Minibinder design against Longimicrobium acylphosphatase

The target is acylphosphatase from Longimicrobium.

Target sequence: MAEAGYRVTGRVQGVGFRWWTRSLATRLGVTGTVRNMPDGAVVVHARGSDEQLASFHVELGKGPFGSRVTAVEPLPFSADGFADGEFVIVR

Starting binder: SVYEELERKLREIHTPELADFLMNVVRRAERKGRGEEAARLYLRLLERLSLDDAFEIFLGVVSREMGVEIVSPGISPEDLEEMYEDTERRLRQ

Backbone model:
């Protein structure tokens, strides 16, 4: 199992990014968390196989319809807010 | 008009693609006789809620209460319904 944190910047809030991310994660078998930050970024922490996380990372860079992702930057991983076997939207 | 006010606001805060998508949703509500209602709702939501909450509630209300079919790439109909229910529940408290 691998672990990663991502800071996603751009026009990424108000576009359904968190729900899209959960749907993506569920499809890929990735567990973790996603939350909006007050500064407009979206922060994601994920756990999965190396292959699952590589695919997840690529898709985060694309974002959902209506978004514009300008960067996906690494963050130190945090399991804060994780629930076993789930991908959780943190408010 | 209320439509012009909403479109101006959406183009300030969203990409042109998303603004066009959202105005198309309003236009579909207009075809059901509820366009002004939908536009006024969204303006009110944007004034009172975060961008995410406004987006989620608007799509849910228009879909569930005005019968507008929402087709959004990358977000399934099931996710749209869950998104609305979760946000509405949280806001009702």

All structures here are computed, so every effect on binding is a prediction rather than a measurement.

1. With L18M, F21L and D52T, computed binding falls sharply. In the starting binder, Leu18 and Phe21 of helix 2 rest on the target's loops, at Val15, Gly66 and Phe65. Asp52, in helix 4, pairs with target Arg18 and hydrogen-bonds to Asn36 and the Gly14 backbone. The variant has no reliable placement, so no single edit can be blamed. The starting design remains the running best.

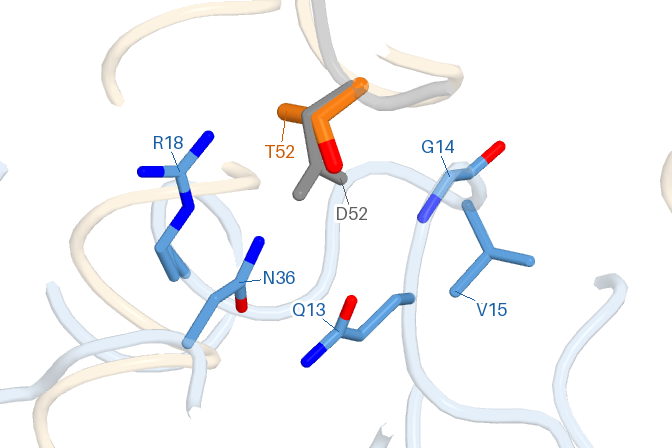
D52T overlaid on the earlier pose near target Gly14, Arg18 and Asn36, with the old side chain gray, the new one orange and target residues blue. Each close-up shows one of several predicted models, with close polar atoms joined by dashes; the text goes by what most predictions agree on, which may be fewer bonds.

2. F21L, D52P and D86H are predicted to destabilize the complex severely. The binder gives up the ring facing target Phe65 and the carboxylates paired with target Arg18 and Arg91. Proline could also distort helix 4, but without a dependable model the cause stays open.

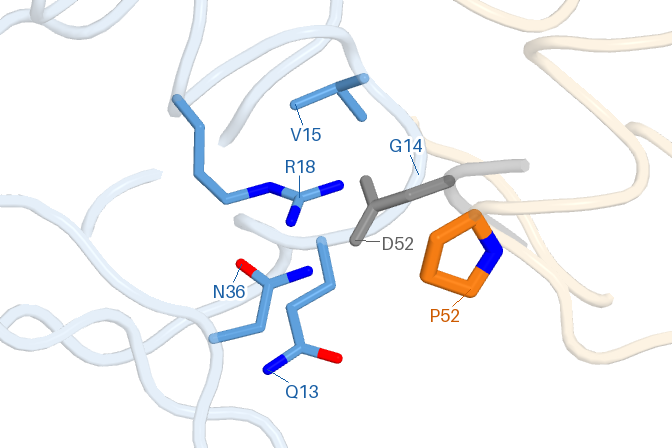
D52P superimposed on the earlier pose, with target Gly14, Arg18 and Asn36.

3. The predicted effect of I13M, E17G, E82K and D86W is strongly negative. Binder Ile13 only grazed target Arg11, while Glu17 lay against Phe65. In helix 5, Glu82 and Asp86 touched target Trp19 and paired with Arg22 and Arg91, respectively. Lysine facing an arginine is a plausible liability, though the variant's position is too uncertain to confirm it.

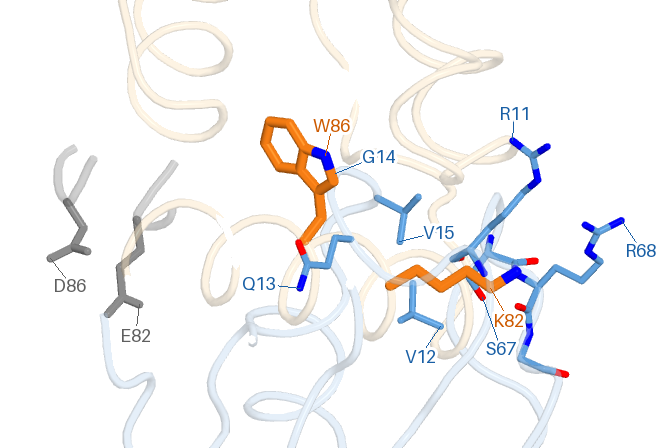
E82K and D86W laid onto the earlier pose, with target Arg11 to Val15 and Ser67 to Val69.

4. Combining E17D, L18E, D79F and D86V sends computed binding far down, and no convincing complex forms. Binder Glu18 would put a charge where leucine covered target Val15 and Gly66, which is probably costly. The helix 5 edits also remove the acidic partners of target Arg22 and Arg91.

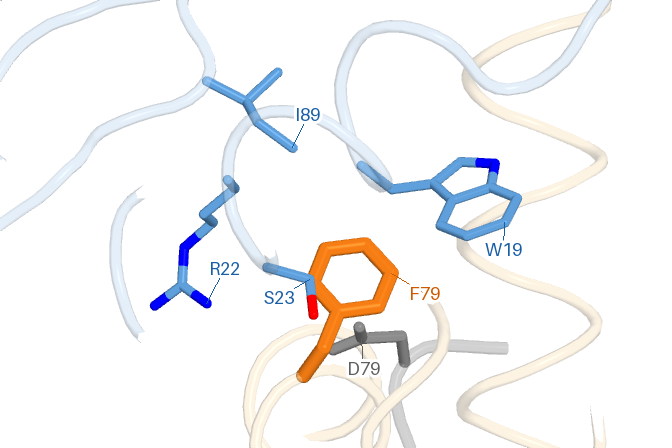
D79F beside target Trp19, Arg22, Ser23 and Ile89.

5. For D53N, P73L, M83W and D86E, the prediction is a large loss of binding. Binder Asp53 hardly reached target Arg91, but the loop residue Pro73 sat on Phe65, and Met83 and Asp86 on Trp19. Larger side chains may crowd these aromatic rings, although no trustworthy pose is available to check.

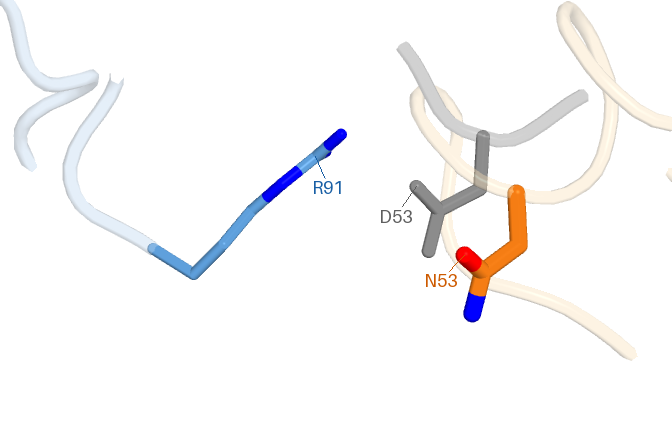
D53N overlaid on the earlier pose near target Arg91.

6. D86E alone leaves computed binding essentially unchanged. The longer side chain still touches target Trp19 but loses the salt bridge to Arg91, and binder His14 slips off target Gly14. That bridge seems dispensable, and this edit by itself does not account for the previous variant's loss. It is not kept.

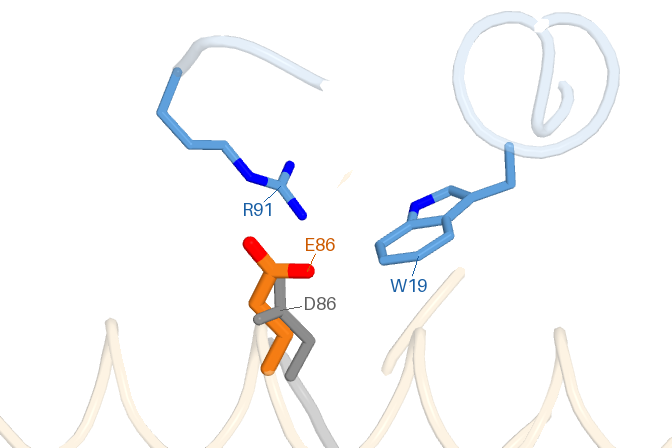
D86E with target Trp19 and Arg91.

7. The predicted effect of E30R is neutral. Neither side chain at this helix 2 position makes lasting contact with the target, which probably explains why the charge reversal is tolerated. At target Gly14, binder Leu51 takes over from His14. The starting design is still the running best.

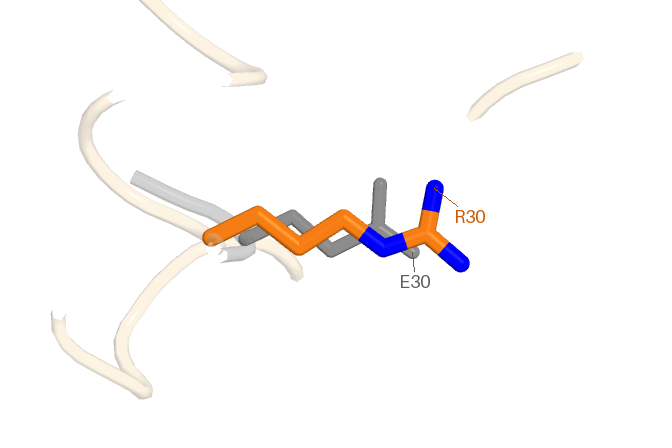
E30R, with no target residue near enough to draw.

8. L18G, F21N and E56D together are predicted to destabilize the complex greatly, and the binder finds no well-defined position. The first two strip hydrophobic surface from the helix facing target Val15 and Phe65. The third shortens binder Glu56, which reached from helix 4 to pair with target Arg18 and Arg91 and hydrogen-bond to Trp19. Any of these could contribute.

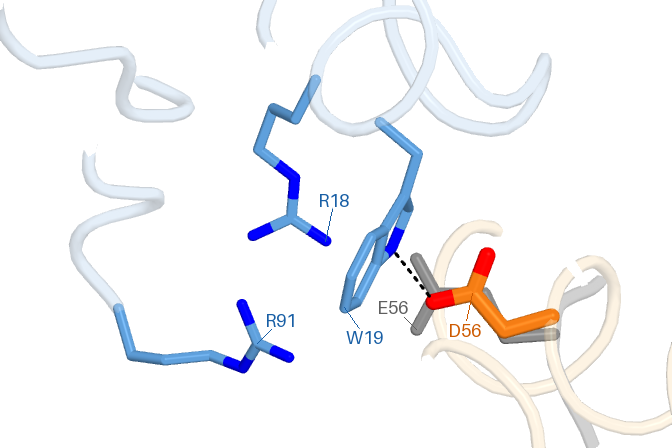
E56D with target Arg18, Trp19 and Arg91.

9. With E17N, F21L and S72F, computed binding goes up substantially. Binder Asn17 and Leu21 both keep contact with target Phe65, and Phe72, in a loop where serine had no steady contact, just brushes Val15, Pro64 and Phe65. Elsewhere, binder Thr15 settles on target Gly66, Ile75 reaches Trp19, and Leu51 replaces His14 at Gly14. Less charge and a better fit around Phe65 may explain the gain, but the edits share the credit. All three carry forward in the new running best.

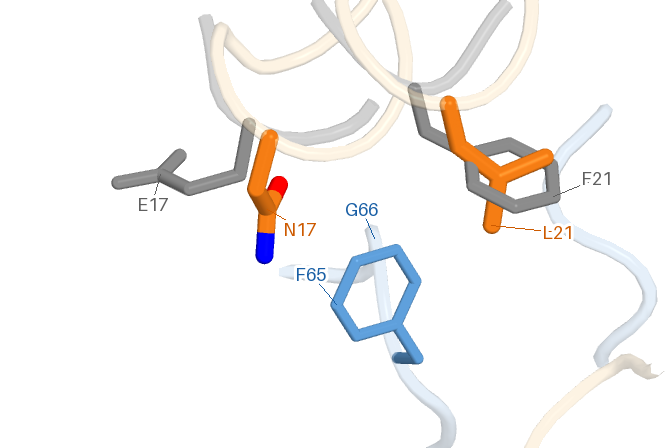
E17N and F21L beside target Phe65 and Gly66.

10. Adding L18M, S50D, G60A and I75L has a positive predicted effect. Binder Met18 covers target Val15 and Gly66 as leucine did, and Leu75 keeps the contacts with Trp19 and Trp20. Positions 50 and 60 stay off the interface, while binder Asp79 loses its bridge to target Arg22 and Glu82 leaves Trp19. These contacts do not explain the gain. Possibly Ala60 steadies helix 4 and Asp50 caps it. This variant becomes the running best.

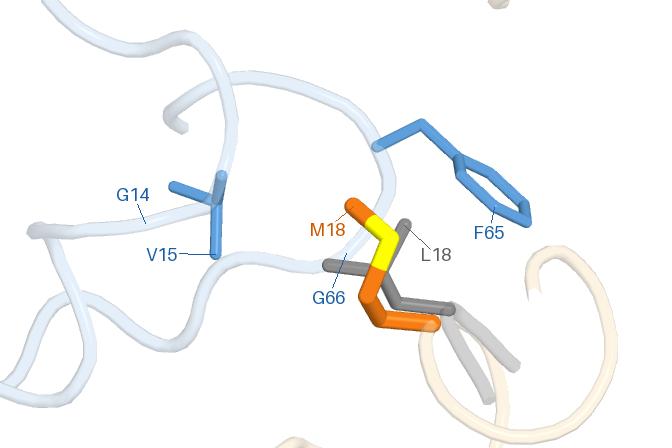
L18M with target Gly14, Val15, Phe65 and Gly66.

11. Computed binding goes down with N17Q, E56T and E82A. Binder Gln17 still meets target Phe65, but Thr56 loses both the salt bridge to Arg18 and the hydrogen bond to Trp19. Ala82 gives up the bridge to target Arg22 and makes only glancing contact. Position 56 suffers the most complete loss and is a likely contributor, though it is not isolated.

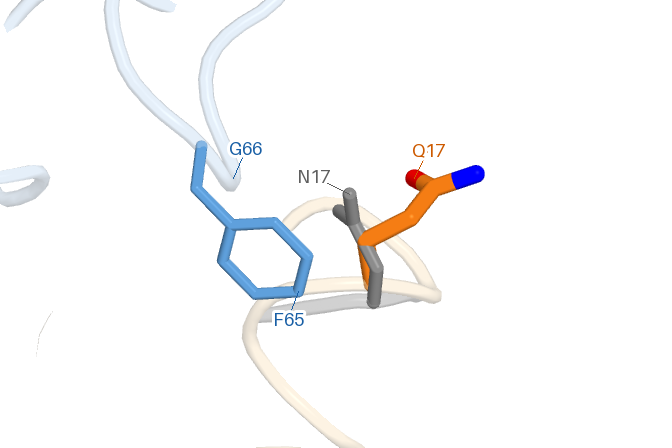
N17Q beside target Phe65 and Gly66.

12. M83F is predicted to destabilize the complex. The ring touches target Arg22 as well as Trp19, and binder Glu56, Leu59 and Leu80 now also press against that tryptophan. However, Glu56 loses its hydrogen bond to it and binder Asp86 loses contact. Flexible methionine seems to accommodate the indole better than a rigid ring does, despite the added packing.

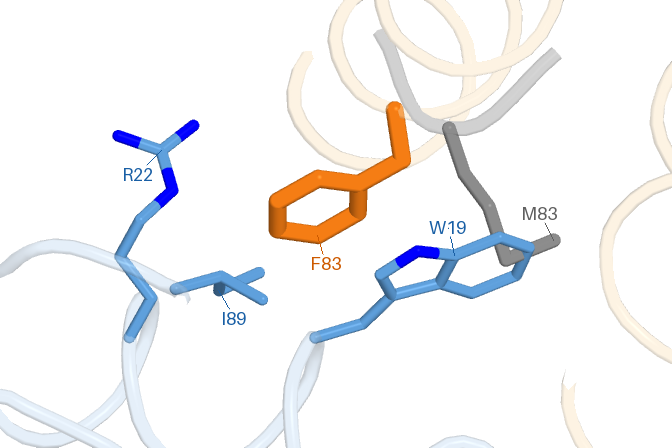
M83F with target Trp19, Arg22 and Ile89.

13. E82V makes no appreciable difference to computed binding. The binder trades a salt bridge to target Arg22 for nonpolar contact with Trp19. Either the two are worth about the same or neither matters much, which points further toward position 56 in variant 11. The running best keeps Glu82.

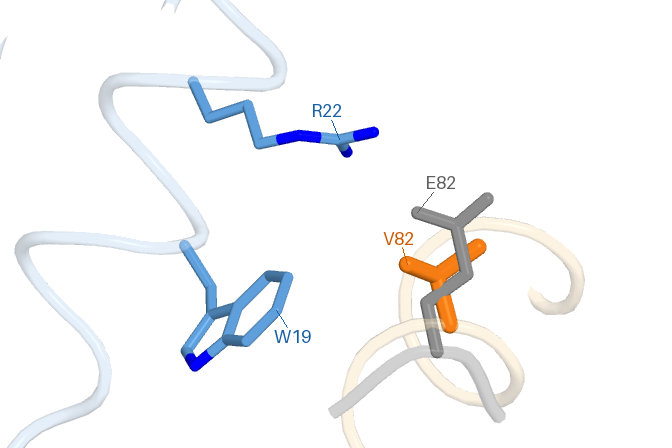
E82V beside target Trp19 and Arg22.

14. The predicted effect of H14F, N17E and L75F is negative. Each adds a contact: binder Phe14 reaches target Val15 while keeping its backbone hydrogen bond to Arg11, Glu17 pairs with Arg68, and Phe75 extends to Gly16. Binder Met18 and Glu82 also pick up target Phe65 and Trp19, respectively. But binder Thr15 loses packing against target Arg11 and Gly66, and Leu51 leaves Gly14. The edits may disturb the seating on these loops more than their new contacts repay.

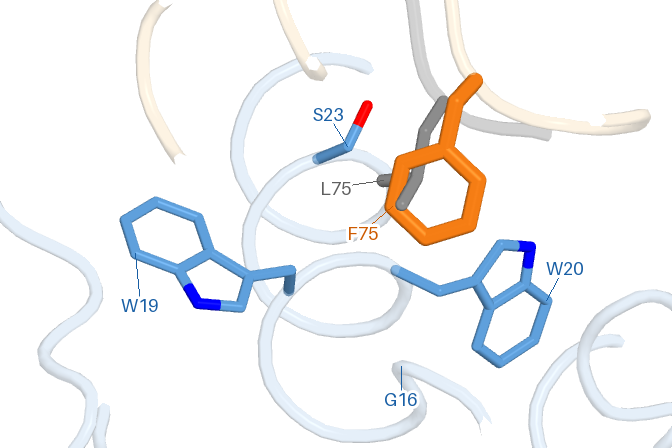
L75F with target Gly16, Trp19, Trp20 and Ser23.

15. D52T alone is predicted to stabilize the complex. Binder Thr52 keeps the hydrogen bonds to target Asn36 and the Gly14 backbone, while giving up the Arg18 salt bridge and the packing on Gln13 and Arg18. A hydroxyl may satisfy these partners at a lower desolvation cost than a carboxylate, and binder Glu56 still pairs with that arginine. The edit joins the running best, which now holds all three edits of variant 1, so their effect evidently depends on the surrounding sequence.

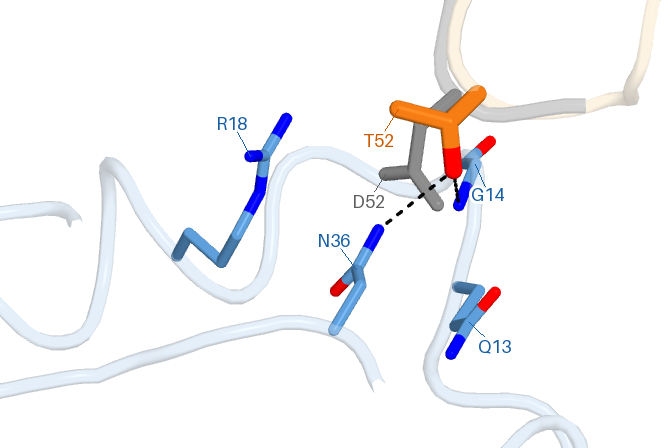
D52T with target Gln13, Gly14, Arg18 and Asn36.

16. With M18Q, L21V, F55M and E56D, computed binding drops steeply and no credible pose remains. The edits make binder position 18 polar, shorten the side chain facing target Phe65, remove the ring lying on Gly14 and Val15, and reduce the reach toward Arg18 and Trp19. The losses at 18, 21 and 56 echo variant 8, but again cannot be separated.

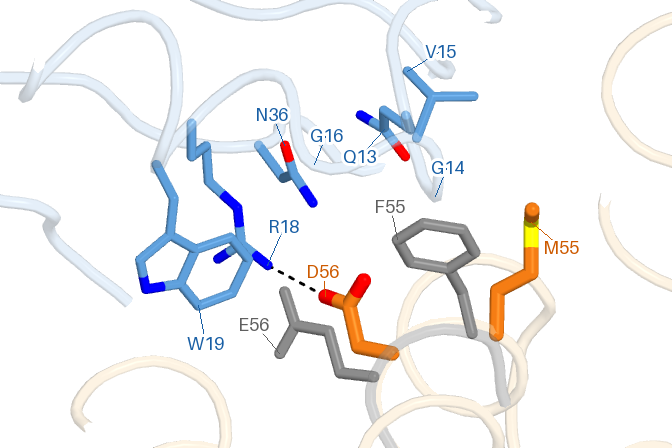
E56D and F55M with target Gln13 to Gly16, Arg18, Trp19 and Asn36.

The best design overall is variant 15, which carries E17N, L18M, F21L, S50D, D52T, G60A, S72F and I75L. Its computed binding is far better than the starting binder's, and its interface is modeled with confidence.

Final binder: SVYEELERKLREIHTPNMADLLMNVVRRAERKGRGEEAARLYLRLLERLDLTDAFEIFLAVVSREMGVEIVFPGLSPEDLEEMYEDTERRLRQ

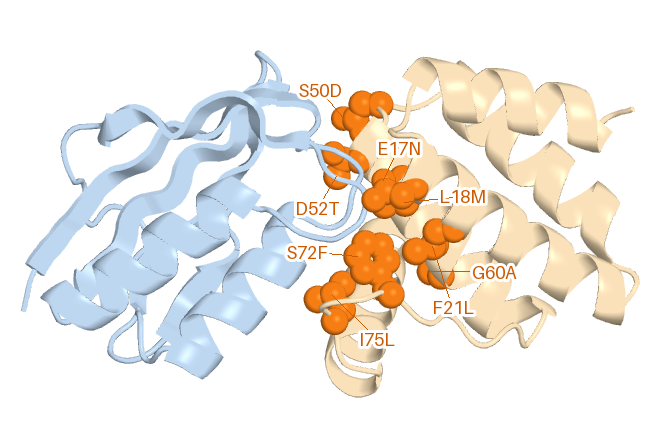
The final complex, with the target pale blue, the binder pale orange and side chains that differ from the start as orange spheres.

The predictions favor a binder that covers the target's Gly14–Val15 and Phe65–Gly66 loops with mostly nonpolar side chains, here Met18, Leu21, Leu51, Phe55 and Pro73. Binder Asn17 and Thr15 flank this patch, the latter hydrogen-bonding to the Gly66 backbone. At the target's Trp19 and Trp20, the favored design uses aliphatic side chains, with Leu75 on both rings and Met83 on Trp19.

For polar contacts, the models favor a neutral threonine at binder position 52, serving target Gly14 and Asn36, and a full-length glutamate at 56, reaching Arg18 and Trp19. The salt bridges from binder helix 5 to target Arg22 and Arg91 look individually expendable.

The predictions argue against an aromatic ring at binder position 83. Less certainly, because these edits came only in combination, they disfavor glycine or polar residues at 18, residues smaller than leucine at 21, and anything shorter than glutamate at 56. Extra contacts do not reliably raise computed binding when they displace existing ones.